# Substitutions in a minibinder against a GIY-YIG domain-containing protein

The target was a GIY-YIG domain-containing protein from Spirochaeta thermophila.

Target sequence: MLAWYTWRPVDGIPSHRLPDTPSVYRLRLVDGTGRPVPIPRFLGIDEEGILHVGRARSIRRRLLRFHEALRRRRARHAEGKLAFFLLKNVEAFARRIEEGEWAIQYTYVCLTSPSEAKRQEEWLLKCYFKRYGELPPLNRELPHGMVRWQDLSCEGEERAQ

Starting binder sequence: MDPLKITREEVKDYIVGDKSFKSLSEEEKDEIYSAFEKNKKENIKTEEDQALFLLGILFRKLEKILK

A model of the two together, with the target as the first chain:
């Protein structure tokens, strides 16, 4: 269904030649060996270390803005600014990021339209919430809209509906 | 906030308020609360675990303050 690109470090975004396409994307936390850092959630452990699920009209522009927010700590886009601000202000995270023990990676899926990106984002977030009782740590609120809870199926699959 | 001191009422406001879980019986809700308490005891052991667990709560609180 969703064909995720290989995870890549967010530090390299400017050189990655990202396409100017609608996309759904994810951010994750990894350790120094590149393994996901398990994140405790209300109802379980997220072994994939997912920090954020988002959508973009242009994955190139969105991830460049996110990278700028991480580097400058003062970007104008709320999700990047707040996420980076929190990471820099929680001492355990800040130390490990600065020392290279932890890193942030991204992945994405190119989609045919912004509407499809919104649908896939909603699907992923609702499935995440159903599994763990909360959204990824750096997501703001539960989505409302296209994906109905009654139509939701999350049994071991990521859906591109 | 100390994740080891998150109350049942706070969990109720965060999880049970969602429409997907609104129709649950009291017994089913108690099962969710028990799962949460078990997860806390088993999986929030280090300062790292505590910081990761609290990251989302802190993020959402900061967002509300900055509005």
């Amino acid at each position: 269904m969703l064909a995720w690109y290989t995870w890549r470090p967010v530090d390299g975004i400017p050189s990655h030649r990202l396409p100017d396409t609608p996309s759904v994307y994810r951010l994750r936390l990894v350790d120094g060996t590149g393994r996901p850092v398990p994140i405790p959630r209300f109802l379980g452990i997220d072994e994939e270390g997912i920090l954020h699920v988002g959508r973009a009209r242009s994955i190139r522009r969105r991830l460049l803005r996110f990278h700028e927010a991480l580097r400058r700590r003062r970007a104008r886009h709320a999700e990047g600014k707040l996420a980076f601000f929190l990471l820099k202000n929680v001492e355990a995270f800040a130390r490990r990021i600065e020392e290279g023990e932890w890193a942030i990676q991204y992945t994405y899926v190119c989609l045919t339209s912004p509407s499809e990106a919104k649908r896939q984002e909603e699907w992923l977030l609702k499935c995440y919430f159903k599994r763990y009782g909360e959204l990824p740590p750096l997501n703001r609120e539960l989505p409302h809209g296209m994906v109905r809870w009654q139509d939701l199926s999350c049994e071991g699959e990521e859906r591109a509906q | 906030m100390d994740p080891l001191k998150i109350t049942r009422e706070e969990v109720k406001d965060y999880i049970v308020g969602d429409k997907s879980f609104k129709s649950l019986s009291e017994e089913e809700k108690d099962e969710i609360y028990s799962a949460f308490e078990k997860n806390k005891k088993e999986n929030i052991k280090t300062e790292e675990d505590q910081a990761l667990f609290l990251l989302g709560i802190l993020f959402r609180k900061l967002e509300k303050i900055l509005k």

All structures were computed models of the complex, and all binding outcomes were predictions drawn from them, not measurements.

1. N39A/R60K was predicted to weaken binding greatly relative to the starting parent. Binder N39, in helix 3, had hydrogen-bonded to the backbone of target R41, and binder R60, in helix 4, to that of target L135 and N139. Alanine has no polar side chain and lysine lacks arginine's spread of donors, so either could have cost an anchor, but the mutant gave no reliable complex to inspect.

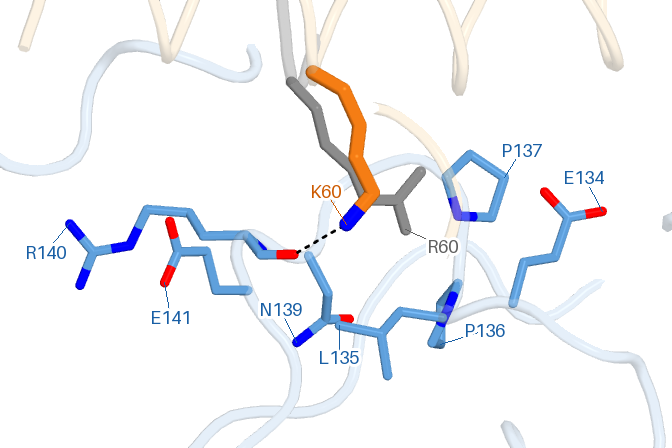
Binder R60K, with the old side chain in gray, the new one in orange, and target residues including E134, L135 and N139 in blue. These views use one predicted model apiece and draw its polar contacts as dashes; a bond that most other predictions lack is treated as absent in the text.

2. With D18Q/E48R/L52P, predicted affinity decreased sharply, and the binder could not be placed with confidence. In the parent, D18 had touched target F129, E48 had formed a salt bridge with target R96, and L52 had nestled among target I39, P40, F93 and W102. Charge reversal and a proline within helix 4 were both plausible causes.

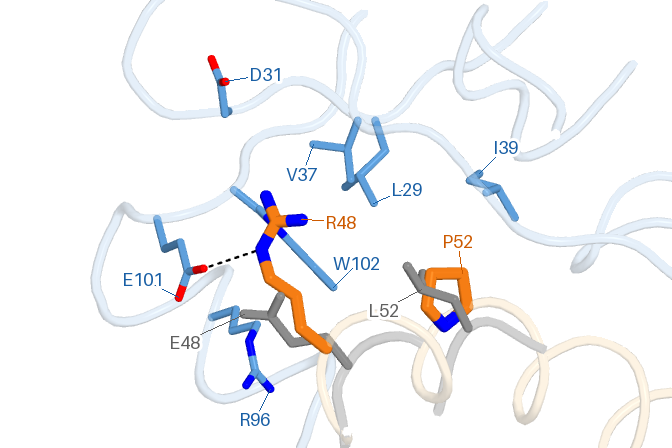
Binder L52P and E48R, with target I39, R96 and W102.

3. G56L/L62V was predicted to be severely damaging. Both sites lay in helix 4, where G56 had grazed target R41 and P137, and L62 had rested against target F85 and L86. Leucine may have been too bulky for the space left by glycine, though no trustworthy model emerged to confirm this.

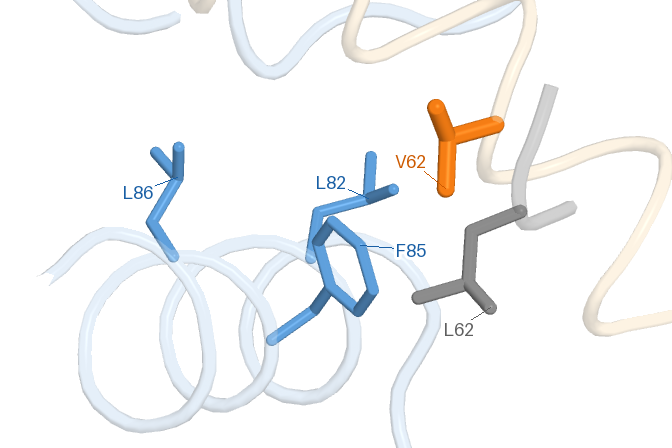
Binder L62V beside target L82, F85 and L86.

4. L24Y/A35R was predicted to strengthen binding and became the parent. Loop residue L24 had made no lasting target contact, whereas tyrosine lay against target R148 and W149 and hydrogen-bonded to the W149 backbone. In helix 3, R35 engaged target L43, which alanine had scarcely reached. Binder R60 also gained a salt bridge with target E134. Both longer side chains may have helped by widening the interface.

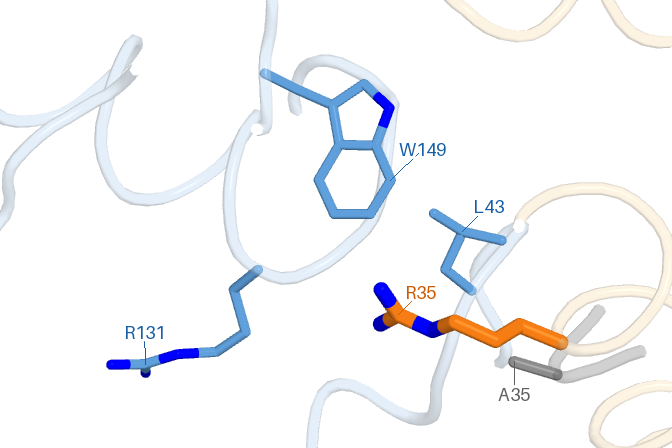
Binder A35R with target L43, R131 and W149.

5. K12F/V16K left predicted affinity essentially unchanged, and the parent was kept. Neither new helix 1 side chain held a target contact, and V16 had only brushed the surface around target F129 and L135. Such peripheral sites probably had little to lose.

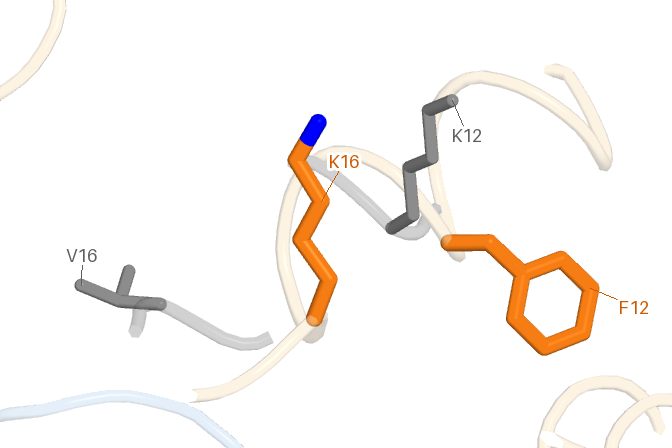
Binder V16K and K12F, with the old binder overlaid on the new pose and no target residue near enough to draw.

6. The predicted effect of F36Y/L58E/E63Q was positive, and all three substitutions were carried forward. Y36, in helix 3, preserved the aromatic contact with target F42. In helix 4, Q63 stayed against target R140 without the former salt bridge, while position 58 remained off the interface. Glutamate may have suited that site better than a hydrophobic leucine, but the contacts did not explain the gain.

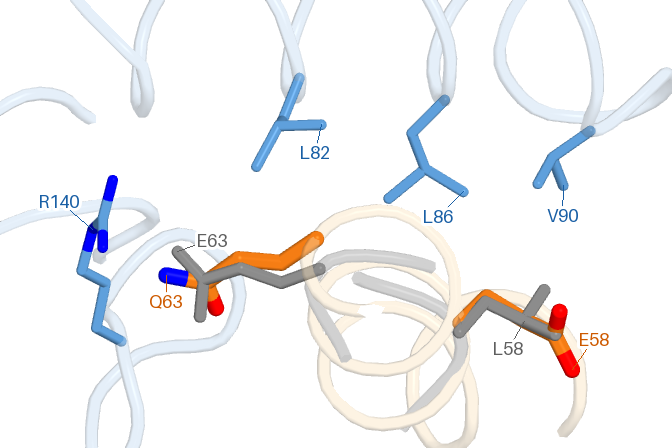
Binder E63Q and L58E, with target L82, L86, V90 and R140.

7. Y14M/Q63R was expected to reduce affinity. M14, in helix 1, still touched target F42, and R63 added a salt bridge with target E141, but binder R35 lost hydrogen bonds to the backbone of target L43 and R131. These losses, the missing aromatic ring or a positive charge beside target R140 may have outweighed the new pairing.

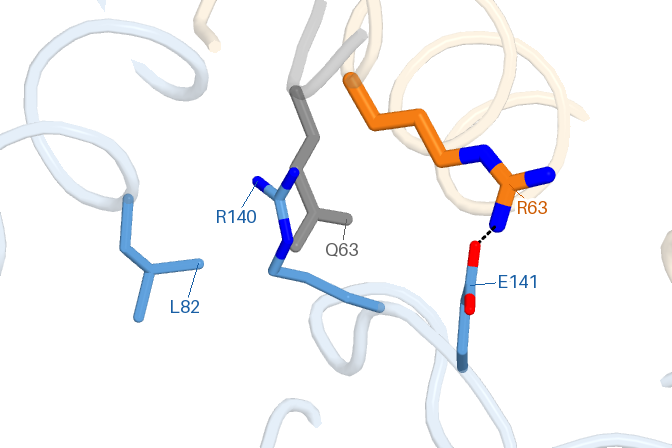
Binder Q63R near target L82, R140 and E141.

8. V16K/I44F had a strongly negative predicted effect. Position 16 stayed clear of the target, and loop residue 44 met target P40 before and after, so the contacts offered no clear cause. Since V16K had appeared harmless in mutant 5, the bulkier phenylalanine was the likelier problem.

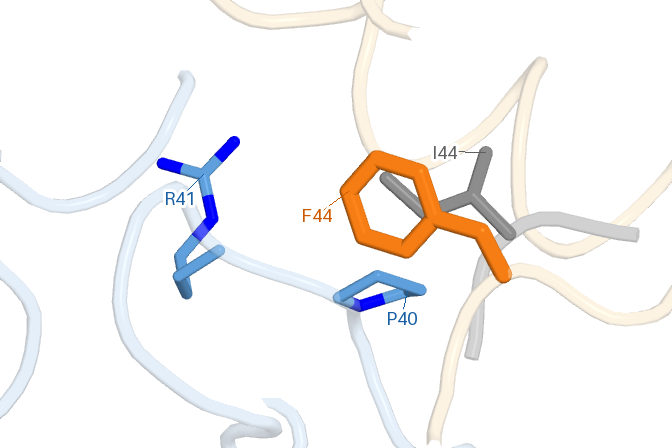
Binder I44F next to target P40 and R41.

9. Predicted affinity decreased with L52I/Q63N. I52 retained target I39, P40 and W102 but no longer reached F93, while the shorter N63 still met target R140. Binder R35 also lost its hydrogen bond to target L43. Isoleucine branches closer to the backbone than leucine and may have filled the hydrophobic pocket less well.

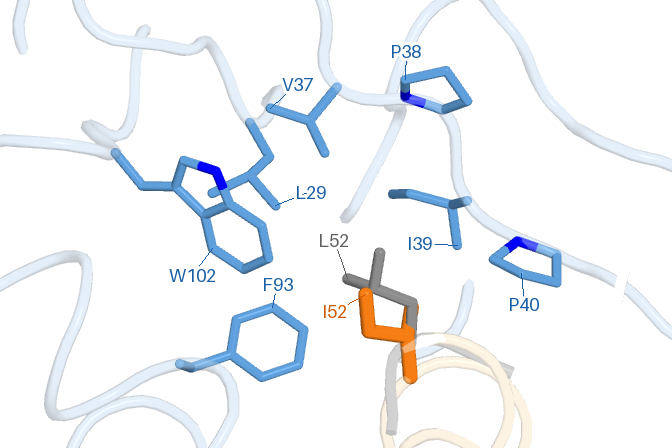
Binder L52I among target I39, P40, F93 and W102.

10. F53V/Q63D/L66M, all in helix 4, was predicted to be tolerated, with no clear gain, and was not adopted. V53 kept target P40 but lost R41, D63 restored a salt bridge with target R140, and residue 66 moved from target F85 to K81. Around target F42, binder helix 3 gained contacts while I6, V11 and Y14 lost theirs. The changes may have cancelled out.

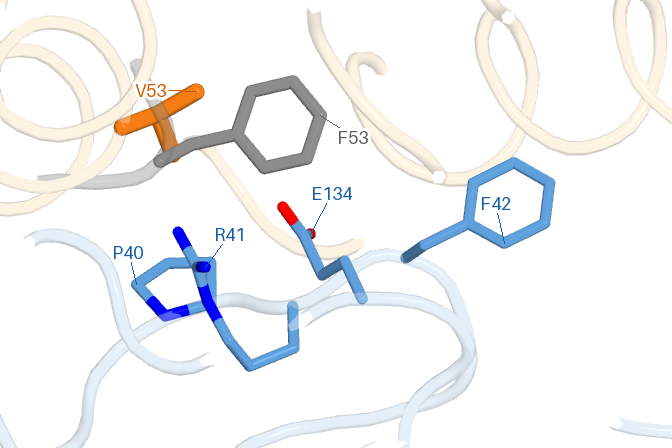
Binder F53V with target P40, R41, F42 and E134.

11. L52I/L62Q was predicted to weaken binding. I52 again lost target F93, although Q62 made fuller contact with target F85 than leucine had. The repeat pointed toward a preference for leucine at position 52, but a cost from the polar glutamine could not be excluded.

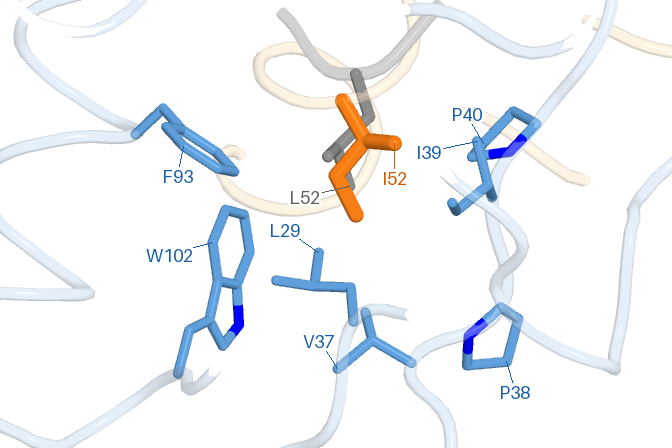
Binder L52I and nearby target residues, including I39, F93 and W102.

12. For D18P/L55Y, the predicted effect was negative. In helix 4, L55 had sat among target L86, F93 and P137; tyrosine met V90 and A92 instead, and the binder shifted. P18, in helix 2, gave up the contact with target F129. The ring may have been too large for the leucine site, and proline may have disturbed its own helix.

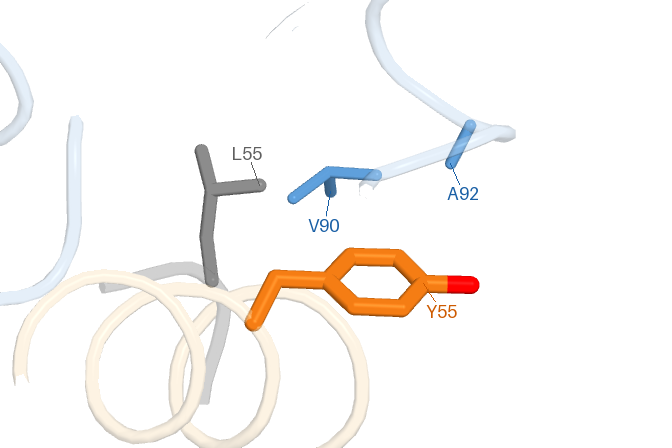
Binder L55Y with target V90 and A92, the old binder overlaid on the new pose.

13. I6F/I15M/L55P was expected to reduce affinity substantially. Loop residue 6 and helix 1 residue 15 both stayed on target F42. P55 touched target V90 and F93 but lost L86 and P137. Because proline also lacks the backbone NH needed for helical hydrogen bonding, it was the leading suspect.

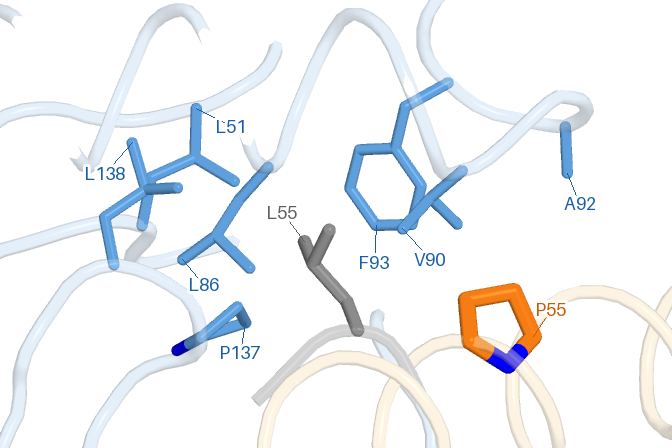
Binder L55P amid target L86, V90, F93 and P137.

14. L52I/E58I caused a large drop in predicted affinity, leaving no dependable bound arrangement. L52 had occupied the pocket at target F93, while E58 had no persistent target contact. The drop exceeded those of the earlier L52I mutants, suggesting that position 58 mattered indirectly, perhaps because glutamate favors helices more than isoleucine does.

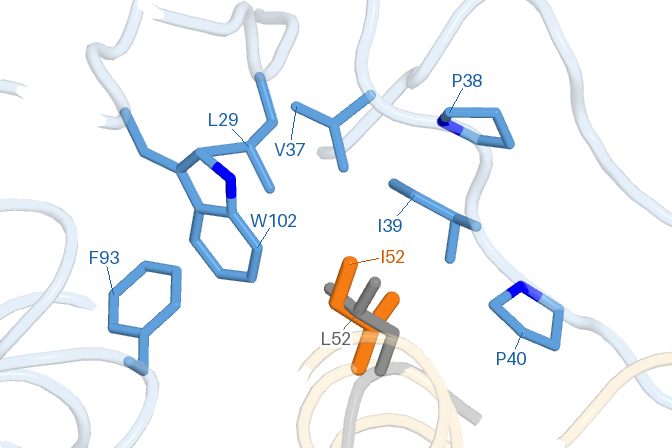
Binder L52I shown with target L29, I39, F93 and W102.

15. I6V/K19L/F59P was predicted to be highly damaging. F59, in helix 4, had contacted target L82, L138 and N139, whereas proline only skimmed F85. V6 largely withdrew from target F42, and L19, in helix 2, hardly reached target M146. Binder R60 lost its salt bridge with target E134, consistent with distortion by the adjacent proline.

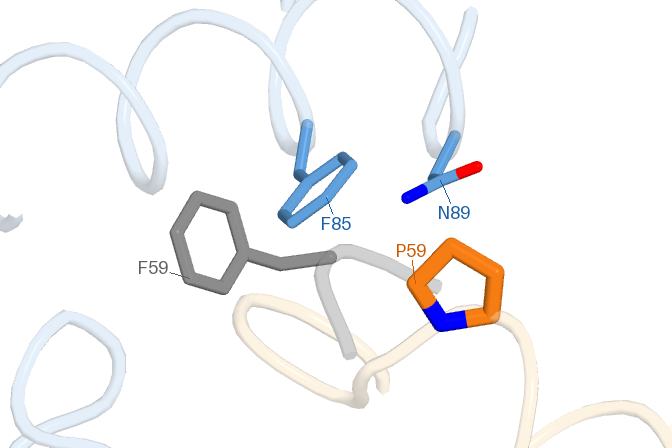
Binder F59P with target F85 and N89, the old binder overlaid on the new pose.

16. Y36W/F59V was expected to enhance affinity and was retained. W36 kept an aromatic ring against target F42, while V59 traded target L82, L138 and N139 for F85. Binder S23 gained a backbone hydrogen bond to target R148, although binder I6 and Y14 left F42. Tryptophan may have covered F42 more fully, but neither substitution was tested alone. The result suggested that losing the F59 ring had not been the main fault of mutant 15.

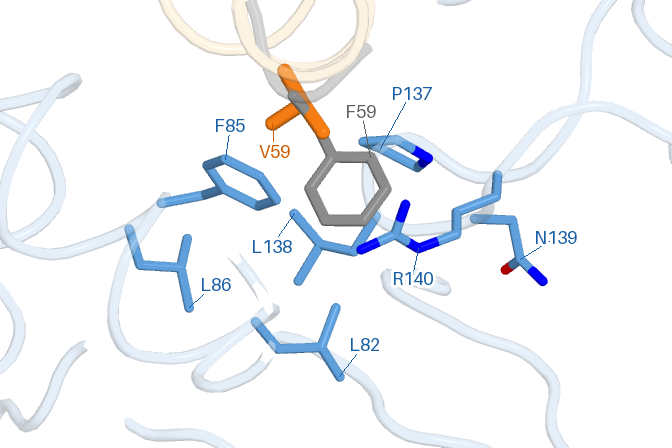
Binder F59V with target L82, F85, L138 and N139.

Mutant 16 was the best design overall. It carried L24Y/A35R/F36W/L58E/F59V/E63Q, had a confidently modelled interface, and was predicted to bind far more strongly than the starting design.

Final binder sequence: MDPLKITREEVKDYIVGDKSFKSYSEEEKDEIYSRWEKNKKENIKTEEDQALFLLGIEVRKLQKILK

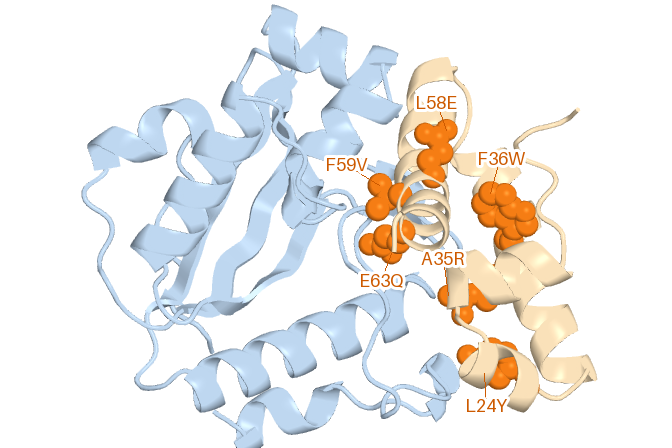
The final complex, with the target in pale blue, the binder in pale orange and side chains that differ from the start as orange spheres.

The predictions favored a hydrophobic face on binder helix 4, with L52 in the pocket of target I39, P40, F93 and W102, and L55 against target L86, F93 and P137. Position 59 could be as small as valine. A second cluster, binder V11, I15, I32, F53 and an aromatic residue at 36, surrounded target F42, while Y24 and R35 extended the interface to target R148, W149 and L43.

The favored polar anchors were binder N39 and R60, which hydrogen-bonded to the target backbone, and salt bridges from binder E28, E48 and R60 to target R148, R96 and E134, respectively. Glutamine or an acidic residue appeared acceptable at 63, beside target R140.

Because substitutions always came in groups, individual preferences remained inferences. With that caveat, the predictions argued against proline in helix 4, isoleucine at 52 or 58, added bulk at 44, 55 or 56, arginine at 48 or 63, and giving up the N39 and R60 pair.